Side-chain edits to a minibinder against a thioesterase family protein

A phenylalanine projecting from a β-strand was the most distinctive residue of the site. Together with nearby aliphatic side chains, it formed a hydrophobic strip between that strand and a helix, bordered by lysines and other polar residues. The target was a thioesterase family protein from Saccharicrinis aurantiacus, and the design was an 80-residue minibinder. Binding was never measured, and every structure and outcome described here is a computed prediction.

Target sequence: MKNSLKQGMSLSFKKMITDNLIASNQNLGDNLYATTPSLLLLMEQTCNILLNKHLPKEHTTITAEINIKHTKPIYIEETVTTSVHLKYIDDEKLFFDFVLLDDENDVIAIGAHERIIVNKNNLIAEPKAPKV

Starting binder sequence: KRSVYLELGENIFISIEDENEDNDDYNKELEKELKKIFGKDVKLEGSDGFNLTPYMSDDDDELQKLIEKIAAEALEVINQ

Predicted complex (target, then binder):
């Protein structure tokens, strides 16, 4: 298997937060802050866009680790720029750094993310550990 | 460092950006690649990049494919 991924690849993706994965008991009152799952969705989508067409057709990635620190709240329907950077590649392991910025370029979240390259056939043919 | 900037909102916009703000050669190369995909009407708007809003789809799956395709082209240009 060959891929065309290179260390140092980076992508910034700007979009409005339109889908807020809110657990109902996290946003009491009128405050509609974007939740951690919604920001992680943007980060993972940005990594997916960067990785697309750089893997063989039968391969994809799965998430192995996410580390995130929130530094500033942001509301749903506000615009976020997600910047991801493929810091290094270790065989099937991909290590990203990421930052999320608001429209004033203030950091709202920052962290690190690990992906593992897997063959899609192994995902179908092998049982996964049970979910909770 | 050079990076791809992709925006999706009411508009779809892509550019290659450089810390030193001297990215004209990379965006000219990106222009050539985008014209292969979308035709001769695609052109660089000043030195800022490309407004690809006319090619947006209302179908979420097709829109996702579009942004992935244009991002891949721009990444290839800067990672030669």
């Amino acid at each position: 298997m060959k891929n065309s991924l290179k260390q140092g690849m980076s992508l910034s993706f700007k979009k409005m937060i339109t889908d807020n994965l809110i657990a109902s008991n996290q946003n009491l009152g009128d405050n509609l802050y974007a939740t951690t799952p919604s920001l992680l969705l943007l980060m993972e989508q940005t990594c997916n866009i960067l990785l697309n067409k750089h893997l063989p057709k039968e391969h994809t990635t799965i998430t192995a680790e996410i580390n995130i620190k929130h530094t500033k709240p942001i509301y749903i329907e506000e615009t976020v720029t997600t910047s991801v950077h493929l810091k290094y590649i270790d065989d099937e392991k991909l290590f990203f750094d990421f930052v999320l910025l608001d429209d004033e370029n203030d950091v709202i979240a920052i962290g690190a993310h690990e992906r593992i390259i897997v063959n899609k056939n192994n995902l179908i043919a092998e049982p996964k550990a049970p979910k909770v | 460092k050079r990076s791809v900037y992709l925006e999706l909102g009411e508009n779809i916009f892509i550019s290659i950006e450089d810390e030193n703000e001297d990215n004209d050669d990379y965006n000219k190369e990106l222009e050539k690649e985008l014209k292969k995909i979308f035709g001769k009407d695609v052109k660089l708007e000043g030195s800022d990049g490309f407004n690809l809003t006319p090619y947006m789809s209302d179908d979420d799956d097709e829109l996702q494919k579009l942004i992935e395709k244009i991002a891949a082209e721009a990444l290839e240009v800067i990672n030669q």

In the starting complex, the binder's first strand paired with the target strand through backbone hydrogen bonds, from binder V4, L6 and L8 to target S12 and K14. Binder L6 and L8 rested on the phenylalanine, target F13, while V4 met target L11, and Y5 and E7 lay against target K14. The binder's second helix supplied the remainder: I67 touched target F13 and I49, E68 touched target I49 and N52, and A72 touched target K53. Farther along, L75 sat against target M9, L50 and H54, and N79 was hydrogen-bonded to target K6. Each mutant was made from, and compared with, the current lead, meaning the best design up to that point.

1. Given E68R, the model expected greatly diminished binding. The glutamate had lain on the binder's second helix against target I49 and N52, whereas the arginine mutant could not be placed reliably on the target. The lost carboxylate may have suited this polar border, which included the amide of target N52 and the positive charge of K53.

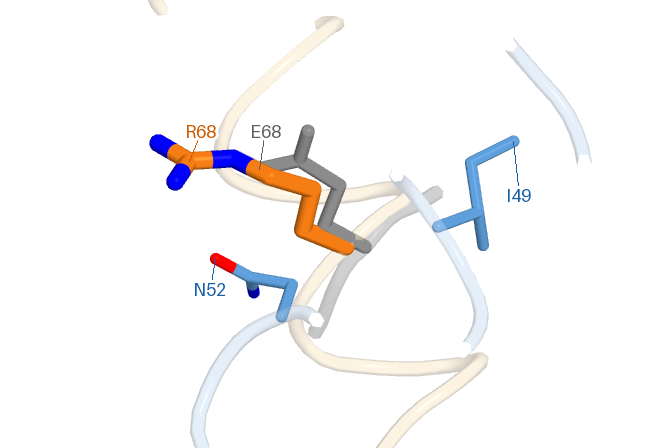
E68R overlaid on the earlier design's pose, with the old side chain in gray, the new one in orange, and target I49 and N52 in blue. Only one of the repeated predictions is pictured each time, with dashes for its possible hydrogen bonds; the description keeps to bonds found in a majority of the models.

2. For this binder, A71W was predicted to hinder binding severely. The alanine, on the second helix, had only grazed target I49, and with tryptophan no dependable complex emerged. A lightly contacting alanine does not necessarily mark spare room, and the indole was probably too large for the space between helix and target.

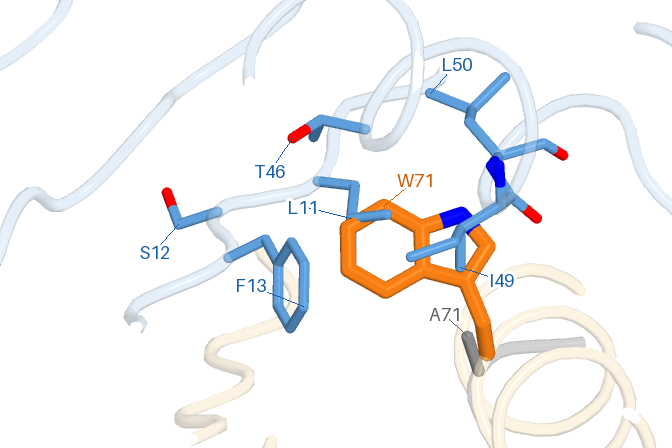
A71W superimposed on the earlier pose, among target L11, S12, F13, T46, I49 and L50.

3. The L8V variant was predicted to bind the target less well. Valine kept this first-strand position's contact with target F13 and its backbone hydrogen bond to target K14, but binder I67 lost its own contact with F13. The shorter side chain may have disturbed the packing that strand and helix shared around the ring.

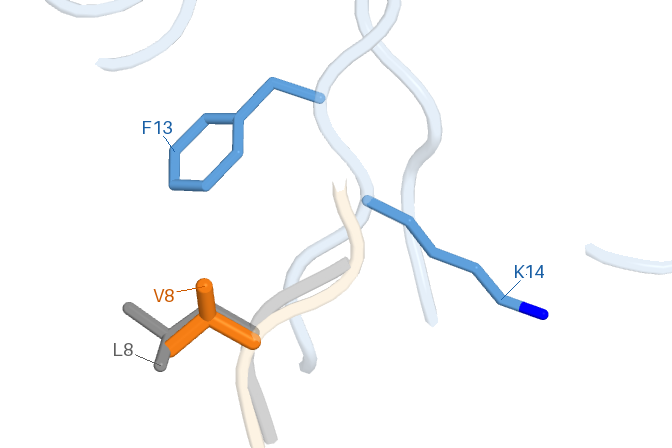
L8V beside target F13 and K14.

4. Should the binder carry L6F, its affinity was expected to fall sharply. The leucine had occupied the middle of the paired strand, touching target F13 while its backbone bonded to target S12 and K14. The mutant had no well-defined binding mode, perhaps because a rigid ring could not fit beside F13 while the backbones stayed close enough to pair.

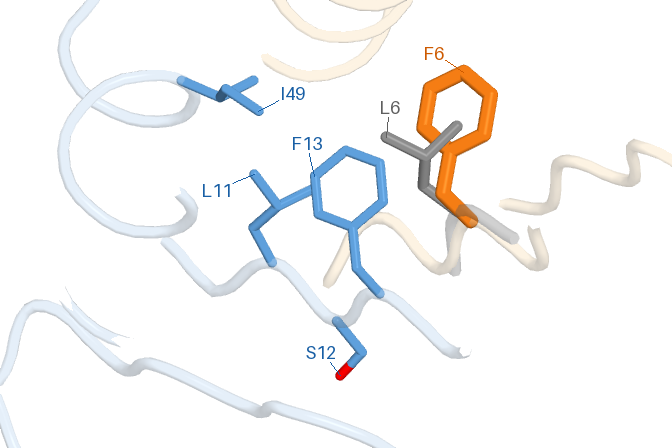
L6F with target L11, S12, F13 and I49.

5. Given Y5E, the model expected much weaker binding. The first-strand tyrosine had rested against target K14, and although glutamate might in principle pair with that lysine, the mutant's placement became uncertain. A broad aromatic face along the lysine's methylene chain, or tyrosine's greater preference for strands, seemed to matter more than opposite charge.

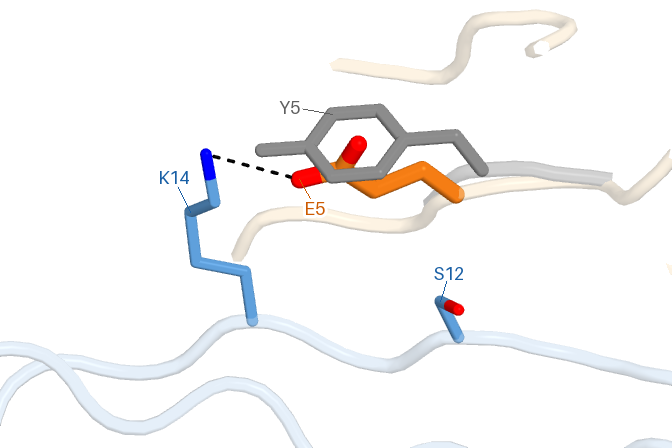
Y5E near target S12 and K14.

6. For this binder, E7D was computed to hinder binding greatly. The glutamate had also lain against target K14 from the first strand, and the aspartate mutant gave no trustworthy complex despite keeping the charge. Aspartate's shorter reach and poor fit to β-strands could both have contributed.

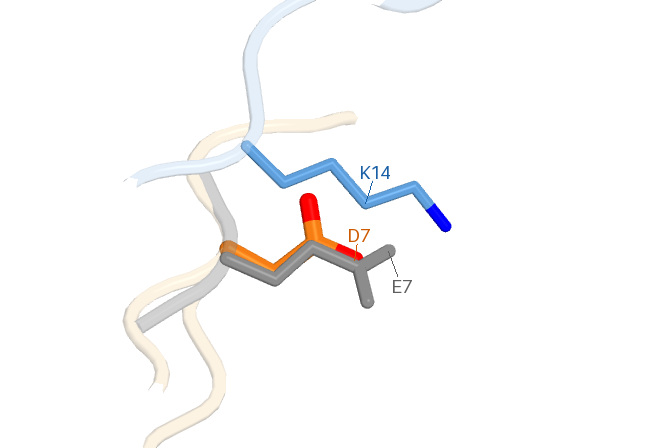
E7D next to target K14.

7. The L75I variant bound the target far worse in the prediction. Isoleucine, late in the second helix, touched target M9, L50 and H54 just as leucine had, so the contacts did not explain the loss. Branching close to the backbone may have suited the helix or the local packing poorly.

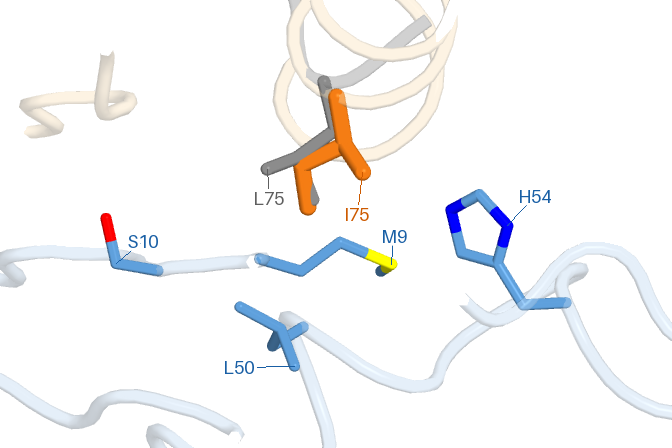
L75I among target M9, S10, L50 and H54.

8. Should the binder carry L75F, its affinity was expected to rise. Phenylalanine kept the contacts with target M9 and L50, gave up H54, and reached S10 and L11 on the target strand. Binder V4 also gained a backbone hydrogen bond with target S10, suggesting that the ring filled this end of the site in a way that extended the strand pairing. This mutant became the current lead.

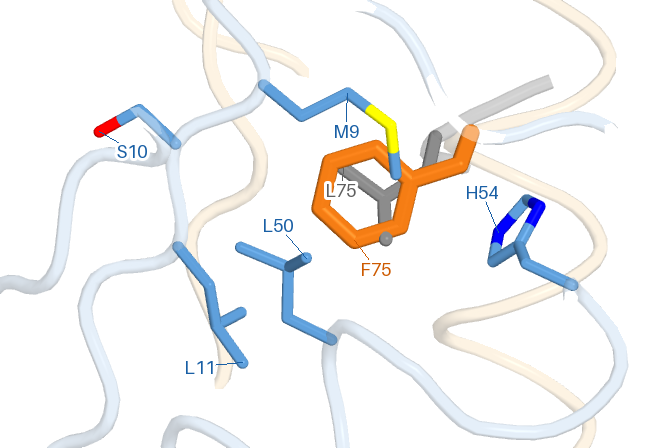
L75F among target M9, S10, L11, L50 and H54.

9. Given F75H, the model expected heavily diminished binding. Histidine still touched target M9 and L50 and formed a hydrogen bond to the backbone of S10, but it no longer lay against L11. Binder N79 lost its hydrogen bond to target K6, while binder E68 regained contact with target I49. The new polar bond apparently could not replace the packing of a larger, nonpolar ring, and F75 was retained.

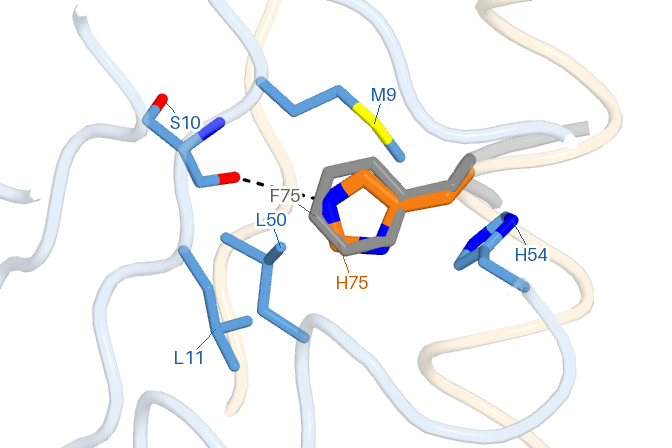
F75H with target M9, S10, L11, L50 and H54.

10. For this binder, L66Q was predicted to be binding-neutral. Neither side chain at this second-helix position made lasting contact with the target, which probably accounted for the tolerance. Elsewhere, binder L6 reached target I49 and binder E68 hydrogen-bonded to target N52, while binder I67 lost touch with target F13. The edit was not carried forward.

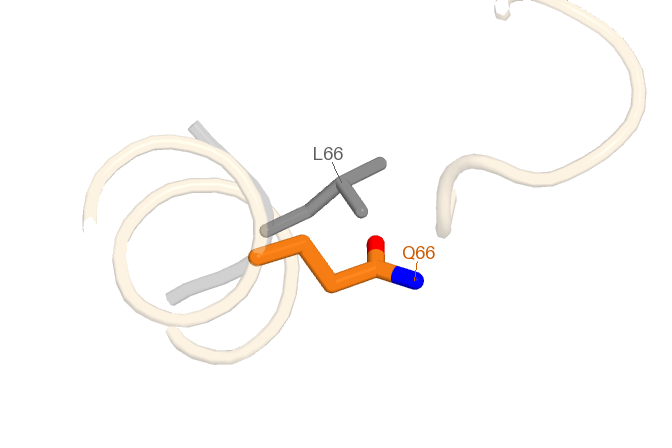
L66Q, with no target residue close enough to be drawn.

11. The E68L variant was predicted to bind the target much more weakly. In the current lead the glutamate had rested on target N52, and with leucine the model found no convincing arrangement. Since a cationic and a nonpolar replacement had both fared badly, this edge of the site appeared to favor the acidic, hydrogen-bond-accepting group.

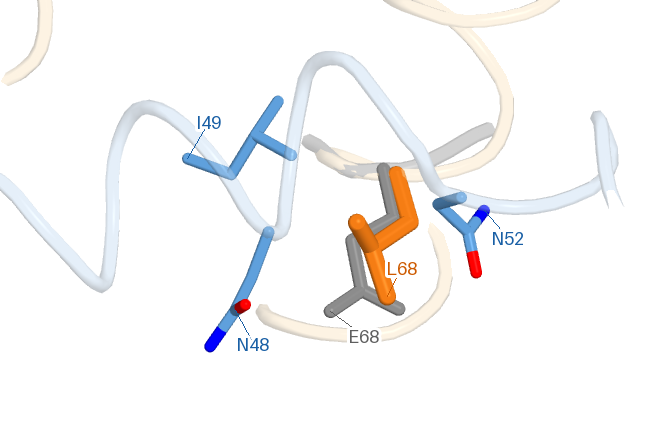
E68L laid onto the earlier design's pose, near target N48, I49 and N52.

12. Should the binder carry I12L, its affinity was expected to increase. This residue lay on the binder's second strand and had no persistent target contact before or after the edit. Binder L6 gained contact with target I49 and binder I67 lost target F13, but both shifts had also accompanied the neutral L66Q, so they did not explain the gain. An indirect effect through the binder's own packing was plausible. The current lead now carried I12L+L75F.

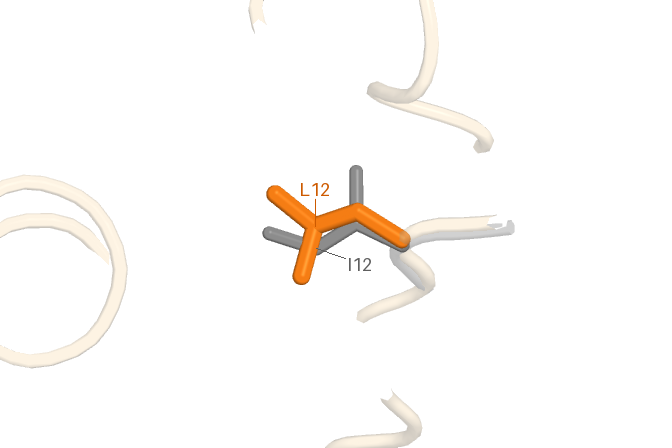
I12L, with no target residue near enough to appear.

13. Given K69E, the model expected essentially unaltered binding. Lysine and glutamate alike only brushed target K53 from the second helix, although binder F75 picked up a contact with target H54. The position was probably too peripheral for an opposite charge to pay off, and the current lead kept K69.

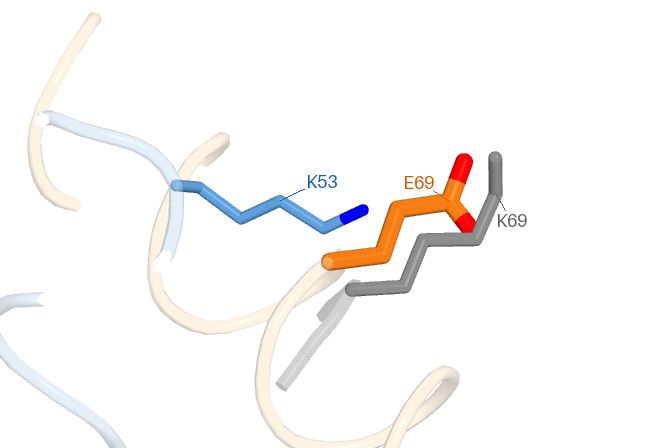
K69E beside target K53.

14. For this binder, A71I was predicted to be a major hindrance to binding. The alanine's glancing contact with target I49 gave way to a complex that could not be modelled with confidence. Isoleucine is far smaller than the tryptophan tried earlier, so its failure strengthened the inference that the helix had little clearance here.

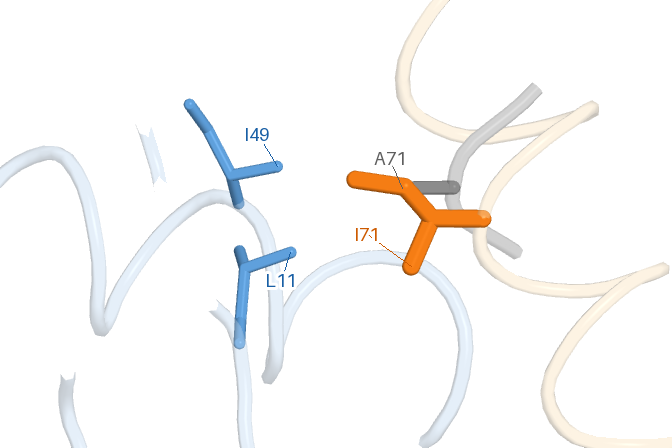
A71I with target L11 and I49.

15. The E7G variant was computed to bind the target worse. Glycine scarcely reached target K14, against which the glutamate had packed, consistent with a useful role for the longer side chain. The loss was nevertheless smaller than with aspartate, a difference that the contacts left unexplained and that charge alone could not account for.

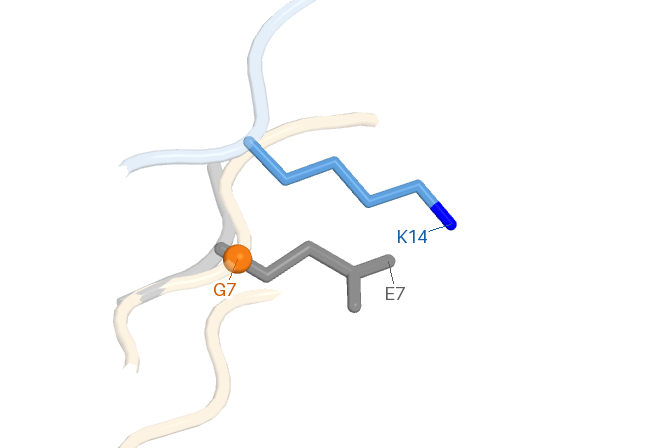
E7G next to target K14.

16. Should the binder carry L6W, its affinity was expected to drop steeply. In the current lead, this leucine touched both target F13 and I49 while its backbone paired with target S12 and K14. Tryptophan, like phenylalanine before it, left the binder without a reliable docking position, implying a space that accommodated leucine but not a bulky aromatic ring.

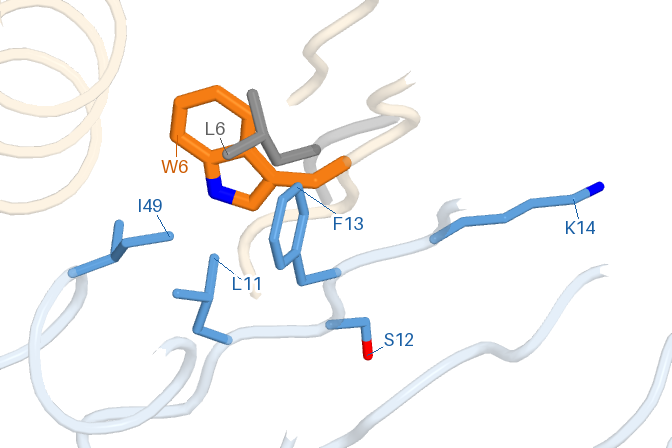
L6W superimposed on the earlier pose, with target L11, S12, F13, K14 and I49.

17. Given I67M, the model expected improved binding. The isoleucine on the second helix had by then been packing only against target I49, whereas methionine spanned both I49 and F13. Binder E68 also gained contact with target I49 and a hydrogen bond to target N52, and binder F75 reached target H54. The longer, flexible side chain may have let the helix settle more closely along the target. The edit was kept, making I12L+I67M+L75F the current lead.

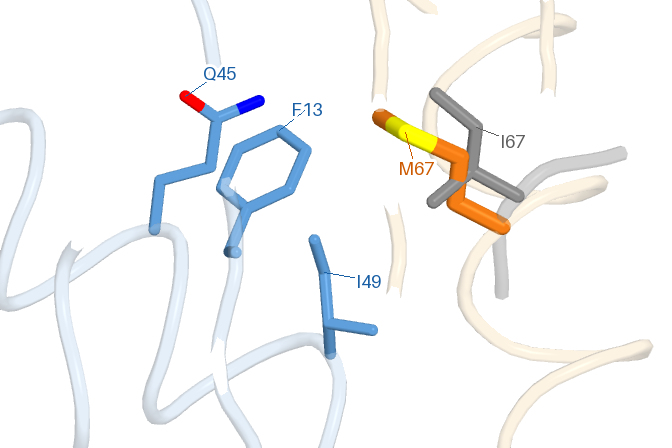
I67M among target F13, Q45 and I49.

18. For this binder, V4D was predicted to hinder binding badly. The first-strand valine had covered target L11 and formed backbone hydrogen bonds with target S10 and S12, but the aspartate mutant yielded no credible complex. The likely costs were a charge placed against a hydrophobic side chain and the loss of a good strand-forming residue.

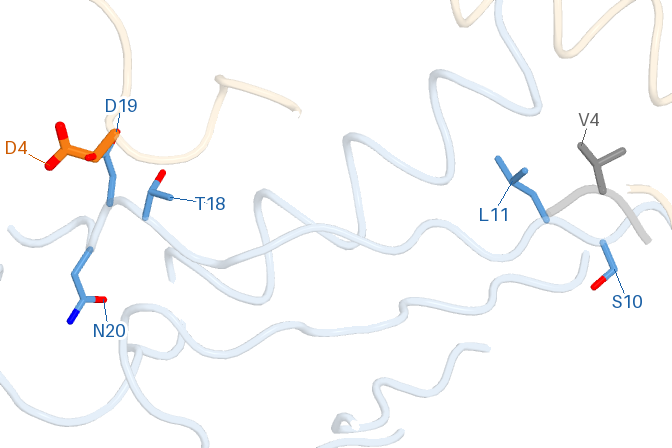
V4D overlaid on the earlier design's pose, with target S10, L11, T18, D19 and N20.

19. The Q64T variant was predicted to bind the target about as well as the current lead. The glutamine on the second helix had hydrogen-bonded to target Q45, while threonine made no consistent contact. That bond seemed to contribute little, as is common for polar contacts that compete with water, and the edit was not adopted.

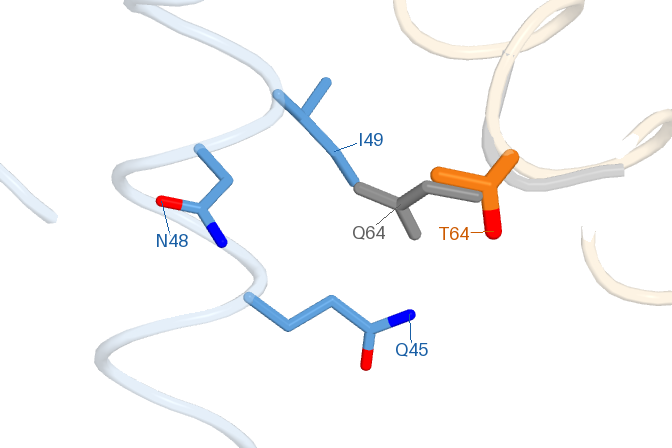
Q64T near target Q45, N48 and I49.

The best design overall carried I12L+I67M+L75F. It was predicted to bind far better than the starting binder, and its interface was modelled with confidence.

Final binder sequence: KRSVYLELGENLFISIEDENEDNDDYNKELEKELKKIFGKDVKLEGSDGFNLTPYMSDDDDELQKLMEKIAAEAFEVINQ

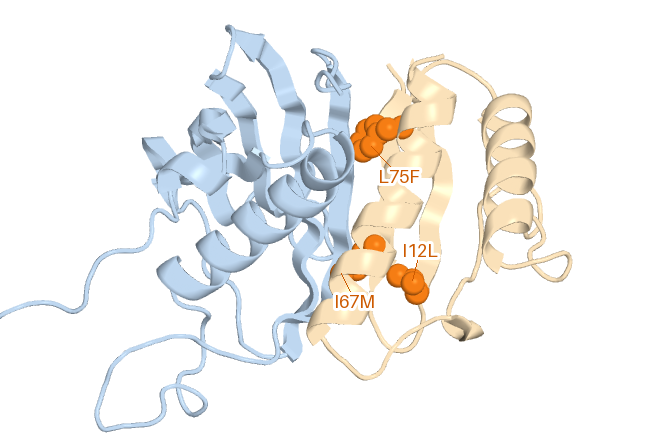
The whole final complex, with the target in pale blue, the binder in pale orange, and the side chains changed by I12L+I67M+L75F as orange spheres.

The predictions favored a binder that paired a strand with target S10, S12 and K14 and covered the adjacent hydrophobic strip with aliphatic side chains. Binder V4 served this purpose over target L11, as did L6 over target F13 and I49, and L8 over target F13. On the strand's other face, they favored tyrosine at binder position 5 and glutamate at position 7, both lying along target K14. The changes to avoid were aspartate at 4 or 7, glutamate at 5, large aromatics at 6, glycine at 7 and the shorter valine at 8.

On the binder's helix, the predictions favored flexible methionine at 67 to bridge target F13 and I49, glutamate at 68 beside target N52, and small alanine at 71. Position 75 did best with a nonpolar aromatic ring against target M9, S10, L50 and H54. They disfavored arginine or leucine at 68, added bulk at 71, and isoleucine or histidine at 75. Binder positions 64, 66 and 69 each tolerated the one replacement tried, while the preference for leucine at 12 suggested that residues outside the interface could also shape the fit.